# Nanobody mutations against a Spirochaetota carrier domain-containing protein

Target sequence: MANSDDLKKIIVDIVKDSDVTINTINDDTILIGEDGLFFDSIDVLELIVEIEKKYGIKIKDNHIINEKFNTFKSLDEFITENAKK

Starting nanobody, numbered sequentially along the chain: QVQLQESGGGLVQPGGSLRLSCAASGSDYAIIFTGWYRQAPGKQREQVATIEDHGSINYADSVKGRFTISRDNAKNTVYLQMNSLKPEDTAVYYCNALYLSDSGRWETSWGQGTQVTVSS

Modelled complex:
């Protein structure tokens, strides 16, 4: 299973768009980037903070946002690799 | 902390143009989003246009085709070129930046705003 329902729920709760649900989010869904779900800086900040809090990750480099937060798949893989046990 | 200063607002007739500037200053912060937001009296603040540090751009549907966001890295300045202005574009326009602070916290900063008035 490439997608986590917990991560999808975080995204849905921040974006607050009736067209965005757990069922509409796929591996290829763009989060941050051109045509991405997160183009408001407040929502992007909330995503970063919720990821840090929920998974015990500290994001200390803007390259992580640029490279790992692009798609749902890239973010899910980053979380899997870096989350605390 | 990042400090932002907007300029370029004013009074303009419908169909006119304005160019807003947002100059960023402060310590060596890693800014990943810069953008323009606006708030009309009695309304919630809304996103107008954003530009990522790698160049991705997003516009609100209401301004697409009329407004252009751009960045001049040499001046640490982001611009909003507003063409074909309409009375409904009347608002205070704010610049915002999302950045990683020296303390390792992700933060946003807002400018004080610049008034744009499009008289009908």
């Amino acid at each position: 299973m490439a997608n986590s329902d917990d991560l999808k729920k975080i995204i849905v709760d921040i974006v607050k768009d009736s067209d965005v649900t757990i069922n509409t989010i796929n591996d290829d869904t763009i989060l941050i980037g051109e045509d991405g779900l997160f183009f408001d800086s407040i929502d992007v900040l909330e995503l970063i903070v919720e990821i840090e809090k929920k998974y015990g990750i500290k994001i200390k480099d803007n390259h992580i946002i640029n490279e790992k937060f692009n798609t749902f798949k890239s973010l899910d893989e980053f979380i899997t690799e870096n989350a605390k046990k | 902390q990042v400090q932002l200063q907007e300029s370029g607002g004013g009074l303009v007739q419908p169909g006119g143009s304005l160019r807003l500037s947002c100059a960023a200053s402060g310590s060596d912060y890693a800014i990943i989003f810069t953008g323009w937001y606006r708030q009309a009296p009695g309304k919630q603040r809304e996103q107008v246009a954003t530009i990522e540090d790698h160049g991705s751009i997003n516009y609100a549907d209401s301004v697409k085709g009329r407004f252009t966001i751009s960045r001049d890295n040499a001046k640490n300045t982001v611009y909003l070129q507003m063409n074909s202005l309409k009375p409904e574009d009347t608002a205070v326009y704010y610049c915002n930046a999302l950045y990683l602070s020296d303390s390792g916290r992700w933060e946003t900063s807002w400018g004080q705003g610049t008034q744009v008035t499009v008289s009908s």

All structures and mutational effects described here came from computation, and none was measured in an experiment.

## The CDR loops along the target's helices

Design 1 introduced p.Leu98Ile/p.Trp106Ile into CDR3 of the starting nanobody, which served as the baseline. Leu98 had rested against target Val44 and Leu45. Trp106 had covered target Ile48, Ile59, Asn62 and Ile65 and hydrogen-bonded to the Ile59 backbone. Predicted affinity fell sharply, and the pair was dropped. The complex could not be modelled reliably. Isoleucine has neither the breadth nor the hydrogen-bond donor of an indole, a plausible cause, although the change at 98 may also have mattered.

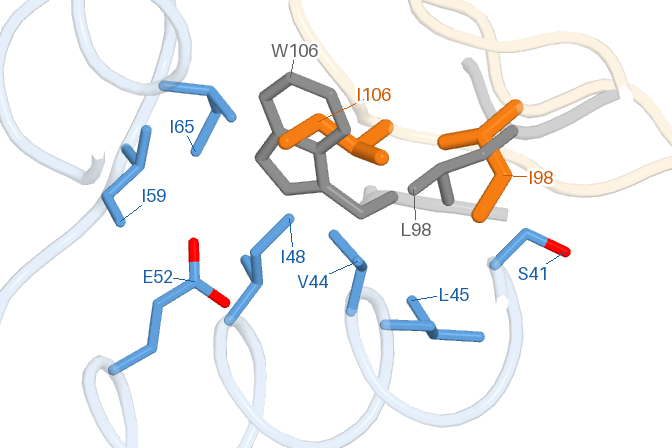
p.Leu98Ile/p.Trp106Ile overlaid on the baseline pose near target Val44, Leu45, Ile48 and Ile59, with old side chains gray, new ones orange and target residues blue. Throughout, dashed lines are the polar contacts of just the one model drawn; the text follows the consensus of the predictions, so the two can differ.

Design 2 carried p.Ala30Thr/p.Ile32Phe/p.His54Asn. In CDR1, Ala30 had touched target Asn62, and Ile32 had touched Asn62 and Ile65. His54 in CDR2 had hydrogen-bonded to target Asn66. Predicted binding was essentially unchanged, so the baseline stayed. Phe32 additionally reached target Ile32, binder Ile31 gained a backbone hydrogen bond to target Asn62, and binder Asp53 settled against that same residue. However, Thr30 only grazed Asn62, and Asn54 met Asn66 without a hydrogen bond. Gains and losses may have cancelled.

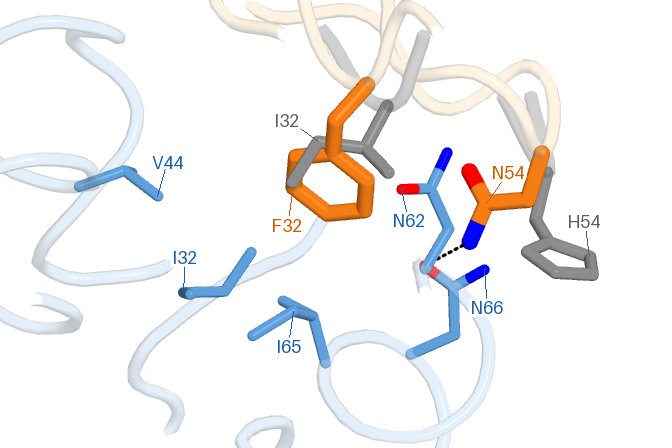
p.Ile32Phe/p.His54Asn beside target Ile32, Asn62, Ile65 and Asn66.

In design 3, p.Ala30Ser/p.Phe33Met/p.His54Asn replaced the same alanine and histidine, together with CDR1 Phe33, which had lain against target Ile32, Phe39 and Val44. This design was predicted to bind better and became the baseline. Met33 contacted target Ser41 and Val44, Ser30 skimmed Asn62, and Asn54 stayed against Asn66, while binder Ser56 lost touch with target Gly33. Flexible methionine may have fitted the helix surface more easily than a rigid ring, but no mutation was isolated.

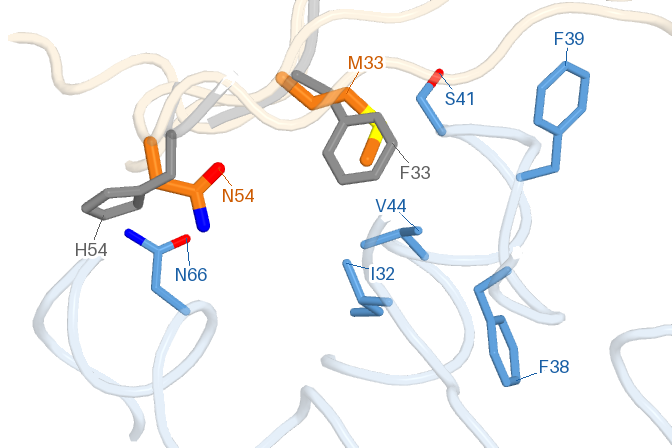
p.Phe33Met/p.His54Asn with target Phe39, Ser41, Val44 and Asn66.

Design 4 made the single mutation p.Ile32Phe, where the isoleucine had touched target Asn62 and Ile65. Predicted affinity rose, and Phe32 was carried forward. The ring kept those contacts and extended to target Ile32. Binder Ser30 and Asn54 also gained hydrogen bonds, to target Asn62 and Asn66 respectively. A hydrophobic side chain without isoleucine's branch next to the backbone may have seated CDR1 more comfortably.

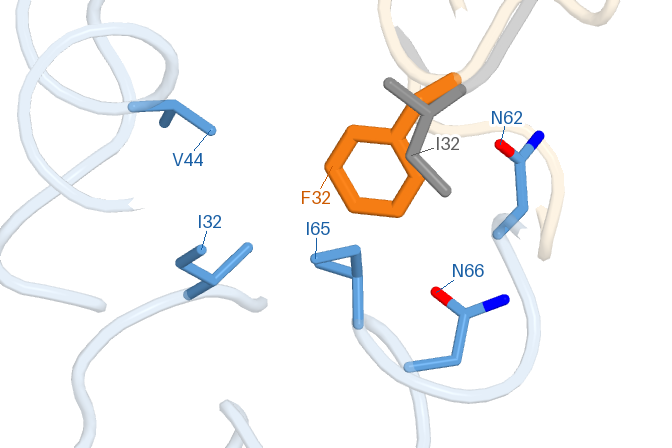
p.Ile32Phe among target Ile32, Val44, Asn62 and Ile65.

## The target's loops and the Ser41 helix

Design 5 changed CDR3 with p.Leu100Ile/p.Arg105Thr. Leu100 had leaned on target Lys60, whereas Arg105 had no persistent partner. The prediction hardly moved, and neither mutation was kept. Ile100 still met Lys60, Thr105 remained unengaged, and binder Met33 lost contact with target Val44. Either leucine or isoleucine could probably lie along the aliphatic part of the lysine.

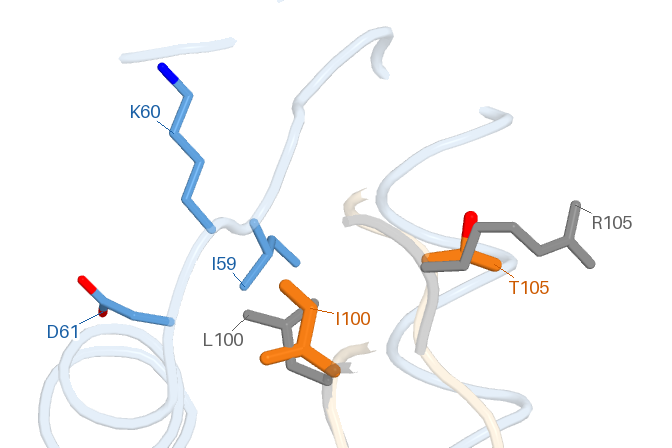
p.Leu100Ile/p.Arg105Thr next to target Ile59, Lys60 and Asp61.

Design 6 placed p.Asp53Asn/p.Asn58Ile in CDR2. Asp53 had hydrogen-bonded to target Asn62 and Asn66. Asn58 had bonded to the backbone of target Gly33 and Asp35 and touched Phe39. The design was predicted to bind about as well as the baseline, which was retained. Asn53 bonded only to Asn66, and Ile58 made nonpolar contact with Gly33 and Phe39. Binder Glu52 and Asn54 lost their hydrogen bonds, and Met33 left target Val44. Hydrophobic burial may have offset these losses.

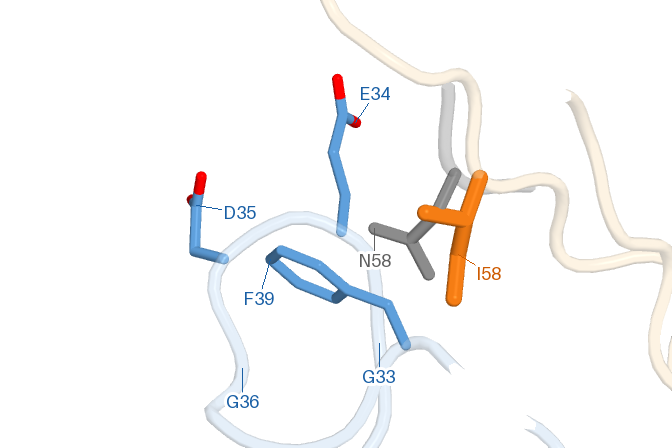
p.Asn58Ile at the target loop containing Gly33, Asp35 and Phe39.

Design 7 combined p.Asn96Met/p.Leu98Phe/p.Thr108Leu in CDR3. Asn96 had hydrogen-bonded to target Ser41, Leu98 had met Val44 and Leu45, and Thr108 had touched Leu45. It was predicted to bind much worse and was discarded. No dependable binding orientation emerged. Enlarging all these side chains could have crowded the helix, and methionine could not reproduce the bond to Ser41.

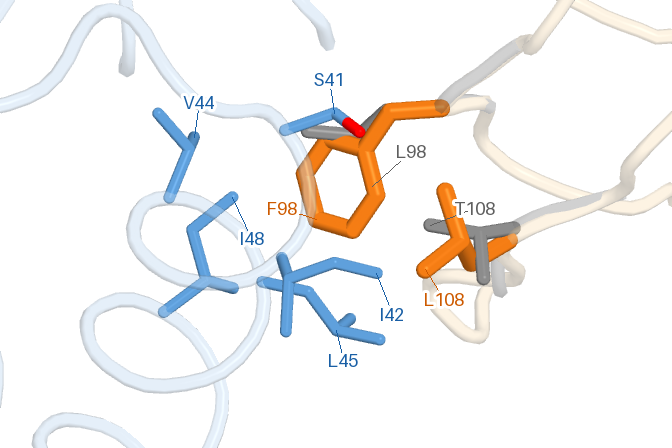
p.Leu98Phe/p.Thr108Leu overlaid on the baseline pose beside target Ser41, Ile42, Val44 and Leu45.

Design 8 contained only p.Thr108Arg, at the threonine beside target Leu45. A steep fall in predicted affinity followed, and the baseline stood. With the placement of the nanobody uncertain, new contacts could not be assigned. A long, charged side chain was probably hard to accommodate against target Ile42 and Leu45, despite the target's overall acidity.

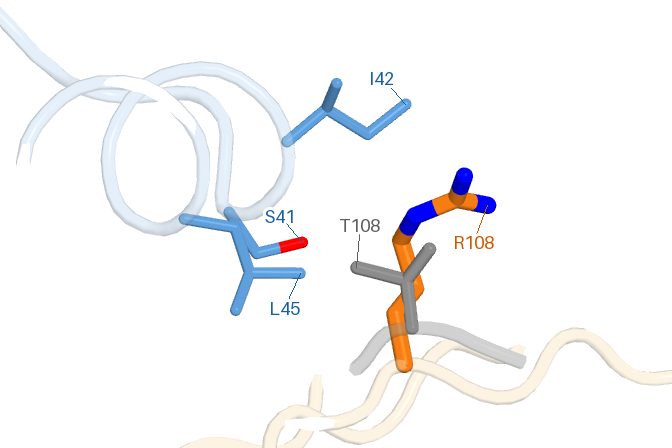
p.Thr108Arg near target Ser41, Ile42 and Leu45.

## The hydrophobic center and its borders

Design 9 carried p.Phe32Trp/p.Thr50Ile/p.Thr108Ile. Phe32 had contacted target Ile32, Asn62 and Ile65, CDR2 Thr50 had just brushed Phe39, and Thr108 had met Leu45. Predicted affinity fell, so the set was not adopted. Trp32 kept the ring's contacts and added a hydrogen bond to target Asn66, Ile50 pressed against Phe39, and Ile108 spanned Ser41, Ile42 and Leu45. Elsewhere, binder Met33, Tyr37 and Asn54 loosened their hold on target Val44, Asp40 and Asn66, respectively. The added bulk may have won local contacts at the expense of the overall fit.

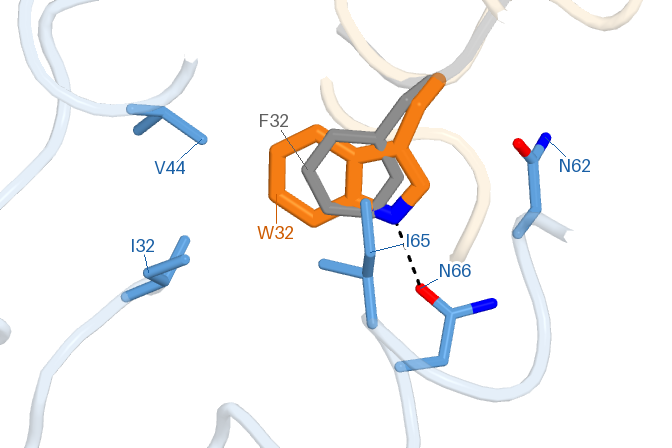
p.Phe32Trp with target Ile32, Asn62, Ile65 and Asn66.

Design 10 introduced p.Phe32Leu/p.Met33Phe/p.Leu98Tyr. Phe32 had occupied its patch around target Ile65, Met33 had touched Ser41 and Val44, and Leu98 had touched Val44 and Leu45. Binding was predicted to be far worse, and the design was set aside. Modelling did not yield a trustworthy complex. Since Phe33 had been accommodated in the starting nanobody, the large, polar-tipped Tyr98 was a likelier culprit, though this remained an inference.

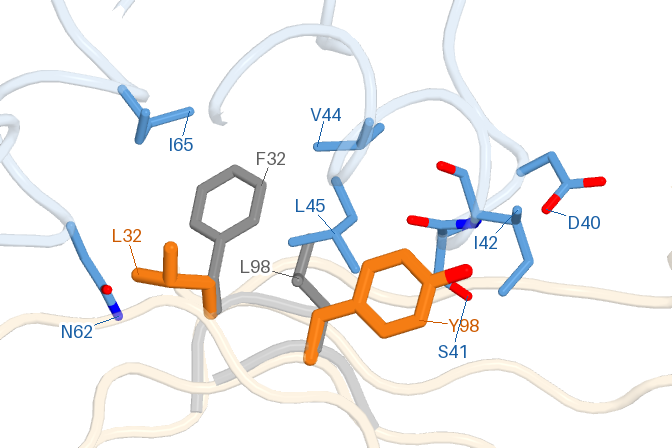
p.Phe32Leu/p.Leu98Tyr overlaid on the baseline pose near target Val44, Leu45, Asn62 and Ile65.

Design 11 made the mutations p.Asp53His/p.Asn58Tyr/p.Trp106Asp. Asp53 had bonded to target Asn62 and Asn66, and Asn58 to the Gly33 and Asp35 backbone. Trp106 had spread over target Ile48, Ile59, Asp61, Asn62 and Ile65. Predicted affinity dropped heavily, leaving the baseline in place. The resulting arrangement was too uncertain to interpret. Aspartate at 106 would put a negative charge on a largely nonpolar patch flanked by target Glu52 and Asp61, although the CDR2 changes could have contributed.

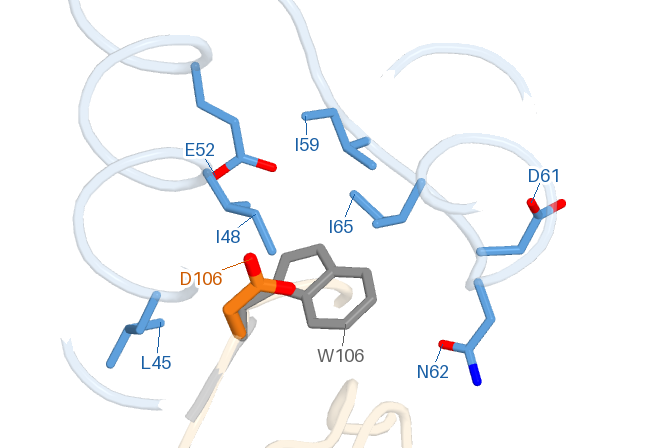
p.Trp106Asp overlaid on the baseline pose among target Ile48, Glu52, Ile59, Asp61 and Ile65.

In design 12, p.Ser30Phe/p.Phe32Ile/p.Asn96Phe restored the original residue at 32, where the ring had met target Ile32, Asn62 and Ile65. It also replaced Ser30 and Asn96, which had hydrogen-bonded to target Asn62 and Ser41. This nanobody was predicted to bind much worse and went no further. It could not be positioned with confidence. Binder Ile32 had been workable before, so bulky rings at the formerly polar sites seemed the more probable cause.

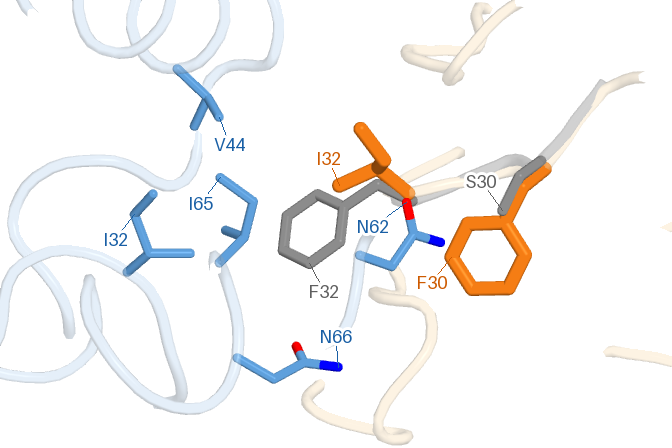
p.Ser30Phe/p.Phe32Ile overlaid on the baseline pose beside target Ile32, Asn62 and Ile65.

Design 13 carried p.Thr50Gln/p.Leu98Pro/p.Leu100Val. Thr50 had lightly touched target Phe39, Leu98 had covered Val44 and Leu45, and Leu100 had met Lys60. The predicted loss of affinity was large, and all three were dropped. No credible interface was obtained. Proline may have distorted the CDR3 backbone while removing leucine's reach, but its effect was not separated from the others.

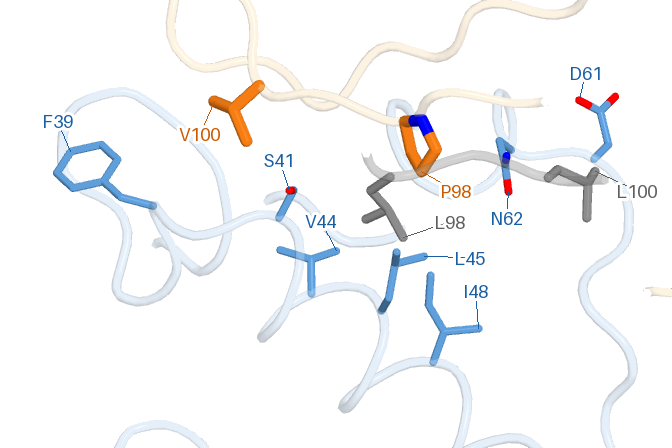
p.Leu98Pro/p.Leu100Val with target Val44, Leu45, Ile48 and Asp61.

Design 14 paired p.Ile31His/p.Trp106Lys. CDR1 Ile31 had bonded through its backbone to target Asn62, and Trp106 had filled the surface around target Ile48, Ile59 and Ile65. Predicted binding was again far worse, with no change of baseline. The binding mode was unresolved. Histidine could in principle keep a backbone bond, which pointed toward position 106. Even with acidic target residues nearby, lysine was probably a poor substitute for a broad aromatic face.

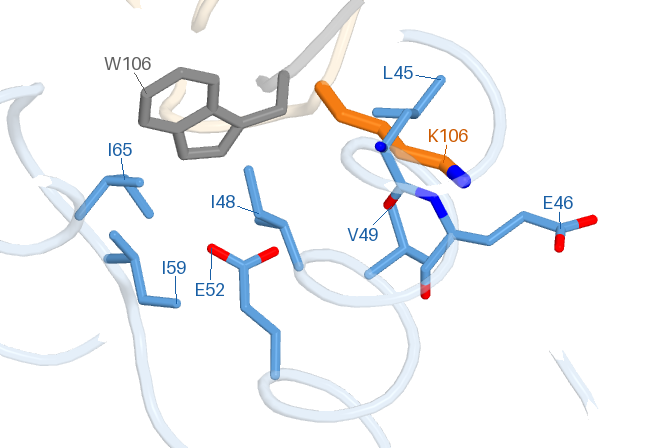
p.Trp106Lys overlaid on the baseline pose near target Ile48, Glu52, Ile59 and Ile65.

## Around Asn62 and the edges of CDR3

Design 15 made the lone mutation p.Ser30Gly, removing the hydroxyl that had bonded to target Asn62. Predicted affinity held level, and serine was retained. Gly30 made only glancing contact with Asn62, suggesting that this peripheral hydrogen bond contributed little.

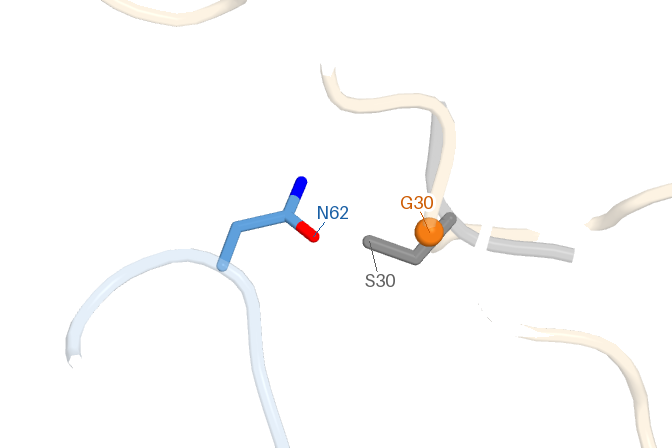
p.Ser30Gly beside target Asn62.

Design 16 altered CDR2 with p.Thr50Tyr/p.Asp53Gln. Thr50 had sat at the edge of target Phe39, and Asp53 had bridged Asn62 and Asn66. The design was predicted to bind worse and was not kept. Tyr50 lay against Phe39, while Gln53 bonded only to Asn66. Binder Gln47 and Asn58 gained hydrogen bonds to the target backbone, but Phe32, Met33 and Glu52 lost contacts with target Ile32, Val44 and Gly33, respectively. Asn53 had lost the Asn62 bond without a net penalty in design 6, so a shift caused by the longer side chains was the likelier explanation.

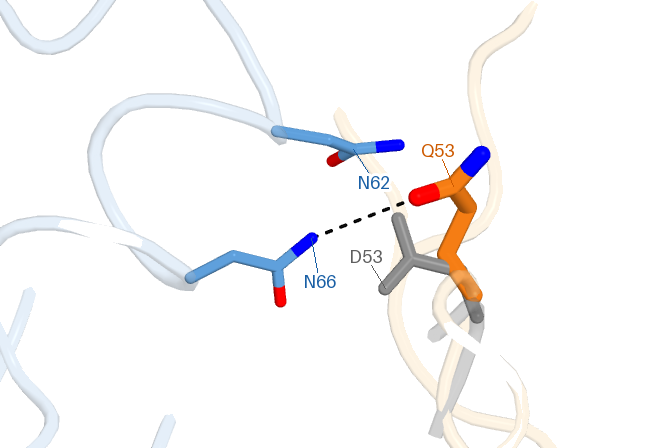
p.Asp53Gln facing target Asn62 and Asn66.

Design 17 tested p.Phe32Leu alone, replacing the ring that had touched target Ile32, Asn62 and Ile65. It was predicted to bind about equally well, and Phe32 stayed. Leu32 kept Asn62 and Ile65 but did not reach target Ile32, and binder Asn54 lost its bond to target Asn66. Hydrophobic coverage of Ile65 with a suitable shape apparently mattered more than aromaticity.

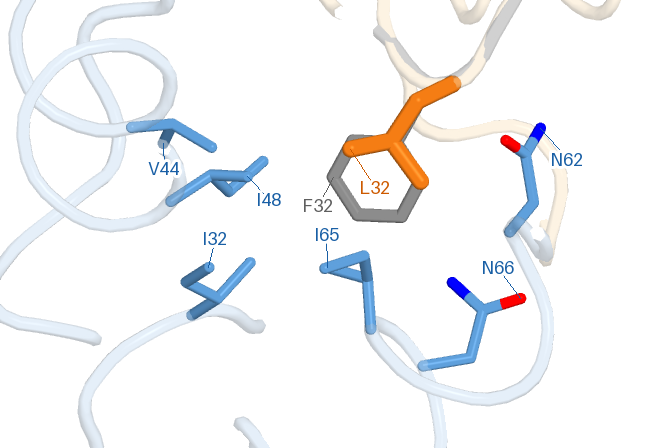
p.Phe32Leu among target Ile32, Asn62, Ile65 and Asn66.

Design 18 combined p.Leu100Ile/p.Thr108Val, at residues that had touched target Lys60 and Leu45, respectively. Predicted affinity rose, and both mutations entered the baseline. Ile100 remained against Lys60, while Val108 contacted Ser41, Ile42 and Leu45. Valine exchanges threonine's hydroxyl for a methyl group, which probably suited this nonpolar surface without adding bulk. Design 5 had shown no gain with Ile100, hinting that Val108 was responsible, but it was never tested alone.

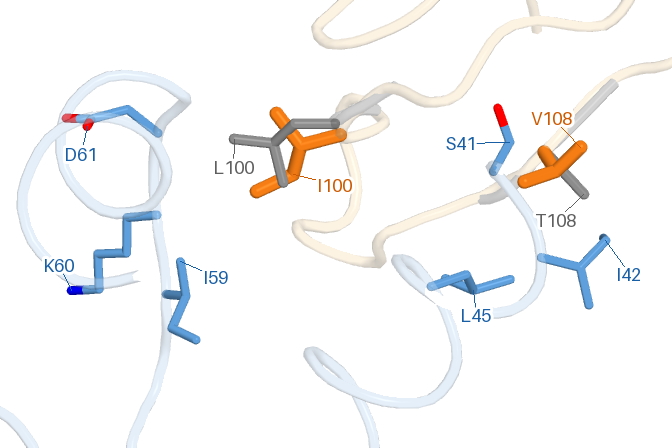
p.Leu100Ile/p.Thr108Val with target Ser41, Ile42, Leu45 and Lys60.

## The interface as a whole

Design 18 was the best overall, carrying p.Ala30Ser/p.Ile32Phe/p.Phe33Met/p.His54Asn/p.Leu100Ile/p.Thr108Val. It was predicted to bind far better than the starting nanobody, with a confidently modelled interface.

Final sequence: QVQLQESGGGLVQPGGSLRLSCAASGSDYSIFMTGWYRQAPGKQREQVATIEDNGSINYADSVKGRFTISRDNAKNTVYLQMNSLKPEDTAVYYCNALYISDSGRWEVSWGQGTQVTVSS

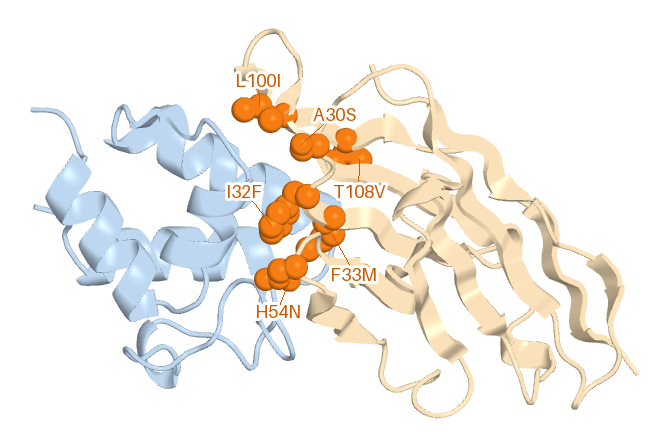
The whole final complex, with the target pale blue, the binder pale orange and side chains that differ from the start shown as orange spheres.

The predictions favored closely fitting hydrophobic side chains over the target's helices. Binder Trp106 covered target Ile48, Ile59 and Ile65, and Leu98 covered Val44 and Leu45. Every design replacing either was predicted to bind far worse, though always with accompanying mutations. The other preferred residues were compact, nonpolar valine at 108 against target Ile42 and Leu45, phenylalanine or leucine at 32 against Ile65, and, less certainly, methionine at 33 against Val44.

Polar residues surrounded this core. Binder Asn96 and framework Tyr37 bonded to target Ser41, Asp53 and Asn54 engaged Asn66, and Thr50, Glu52 and Asn58 bonded to the target's loop backbone. Binder positions 30, 53, 58, 100 and 105 tolerated some substitutions.

The predictions argued most directly against arginine at binder position 108. With less certainty, they also disfavored small or charged replacements for Trp106, rings or proline at 98, large hydrophobic residues at 96, and extra bulk at 50. Across these designs, preserving the fit of the core appeared more valuable than adding contacts.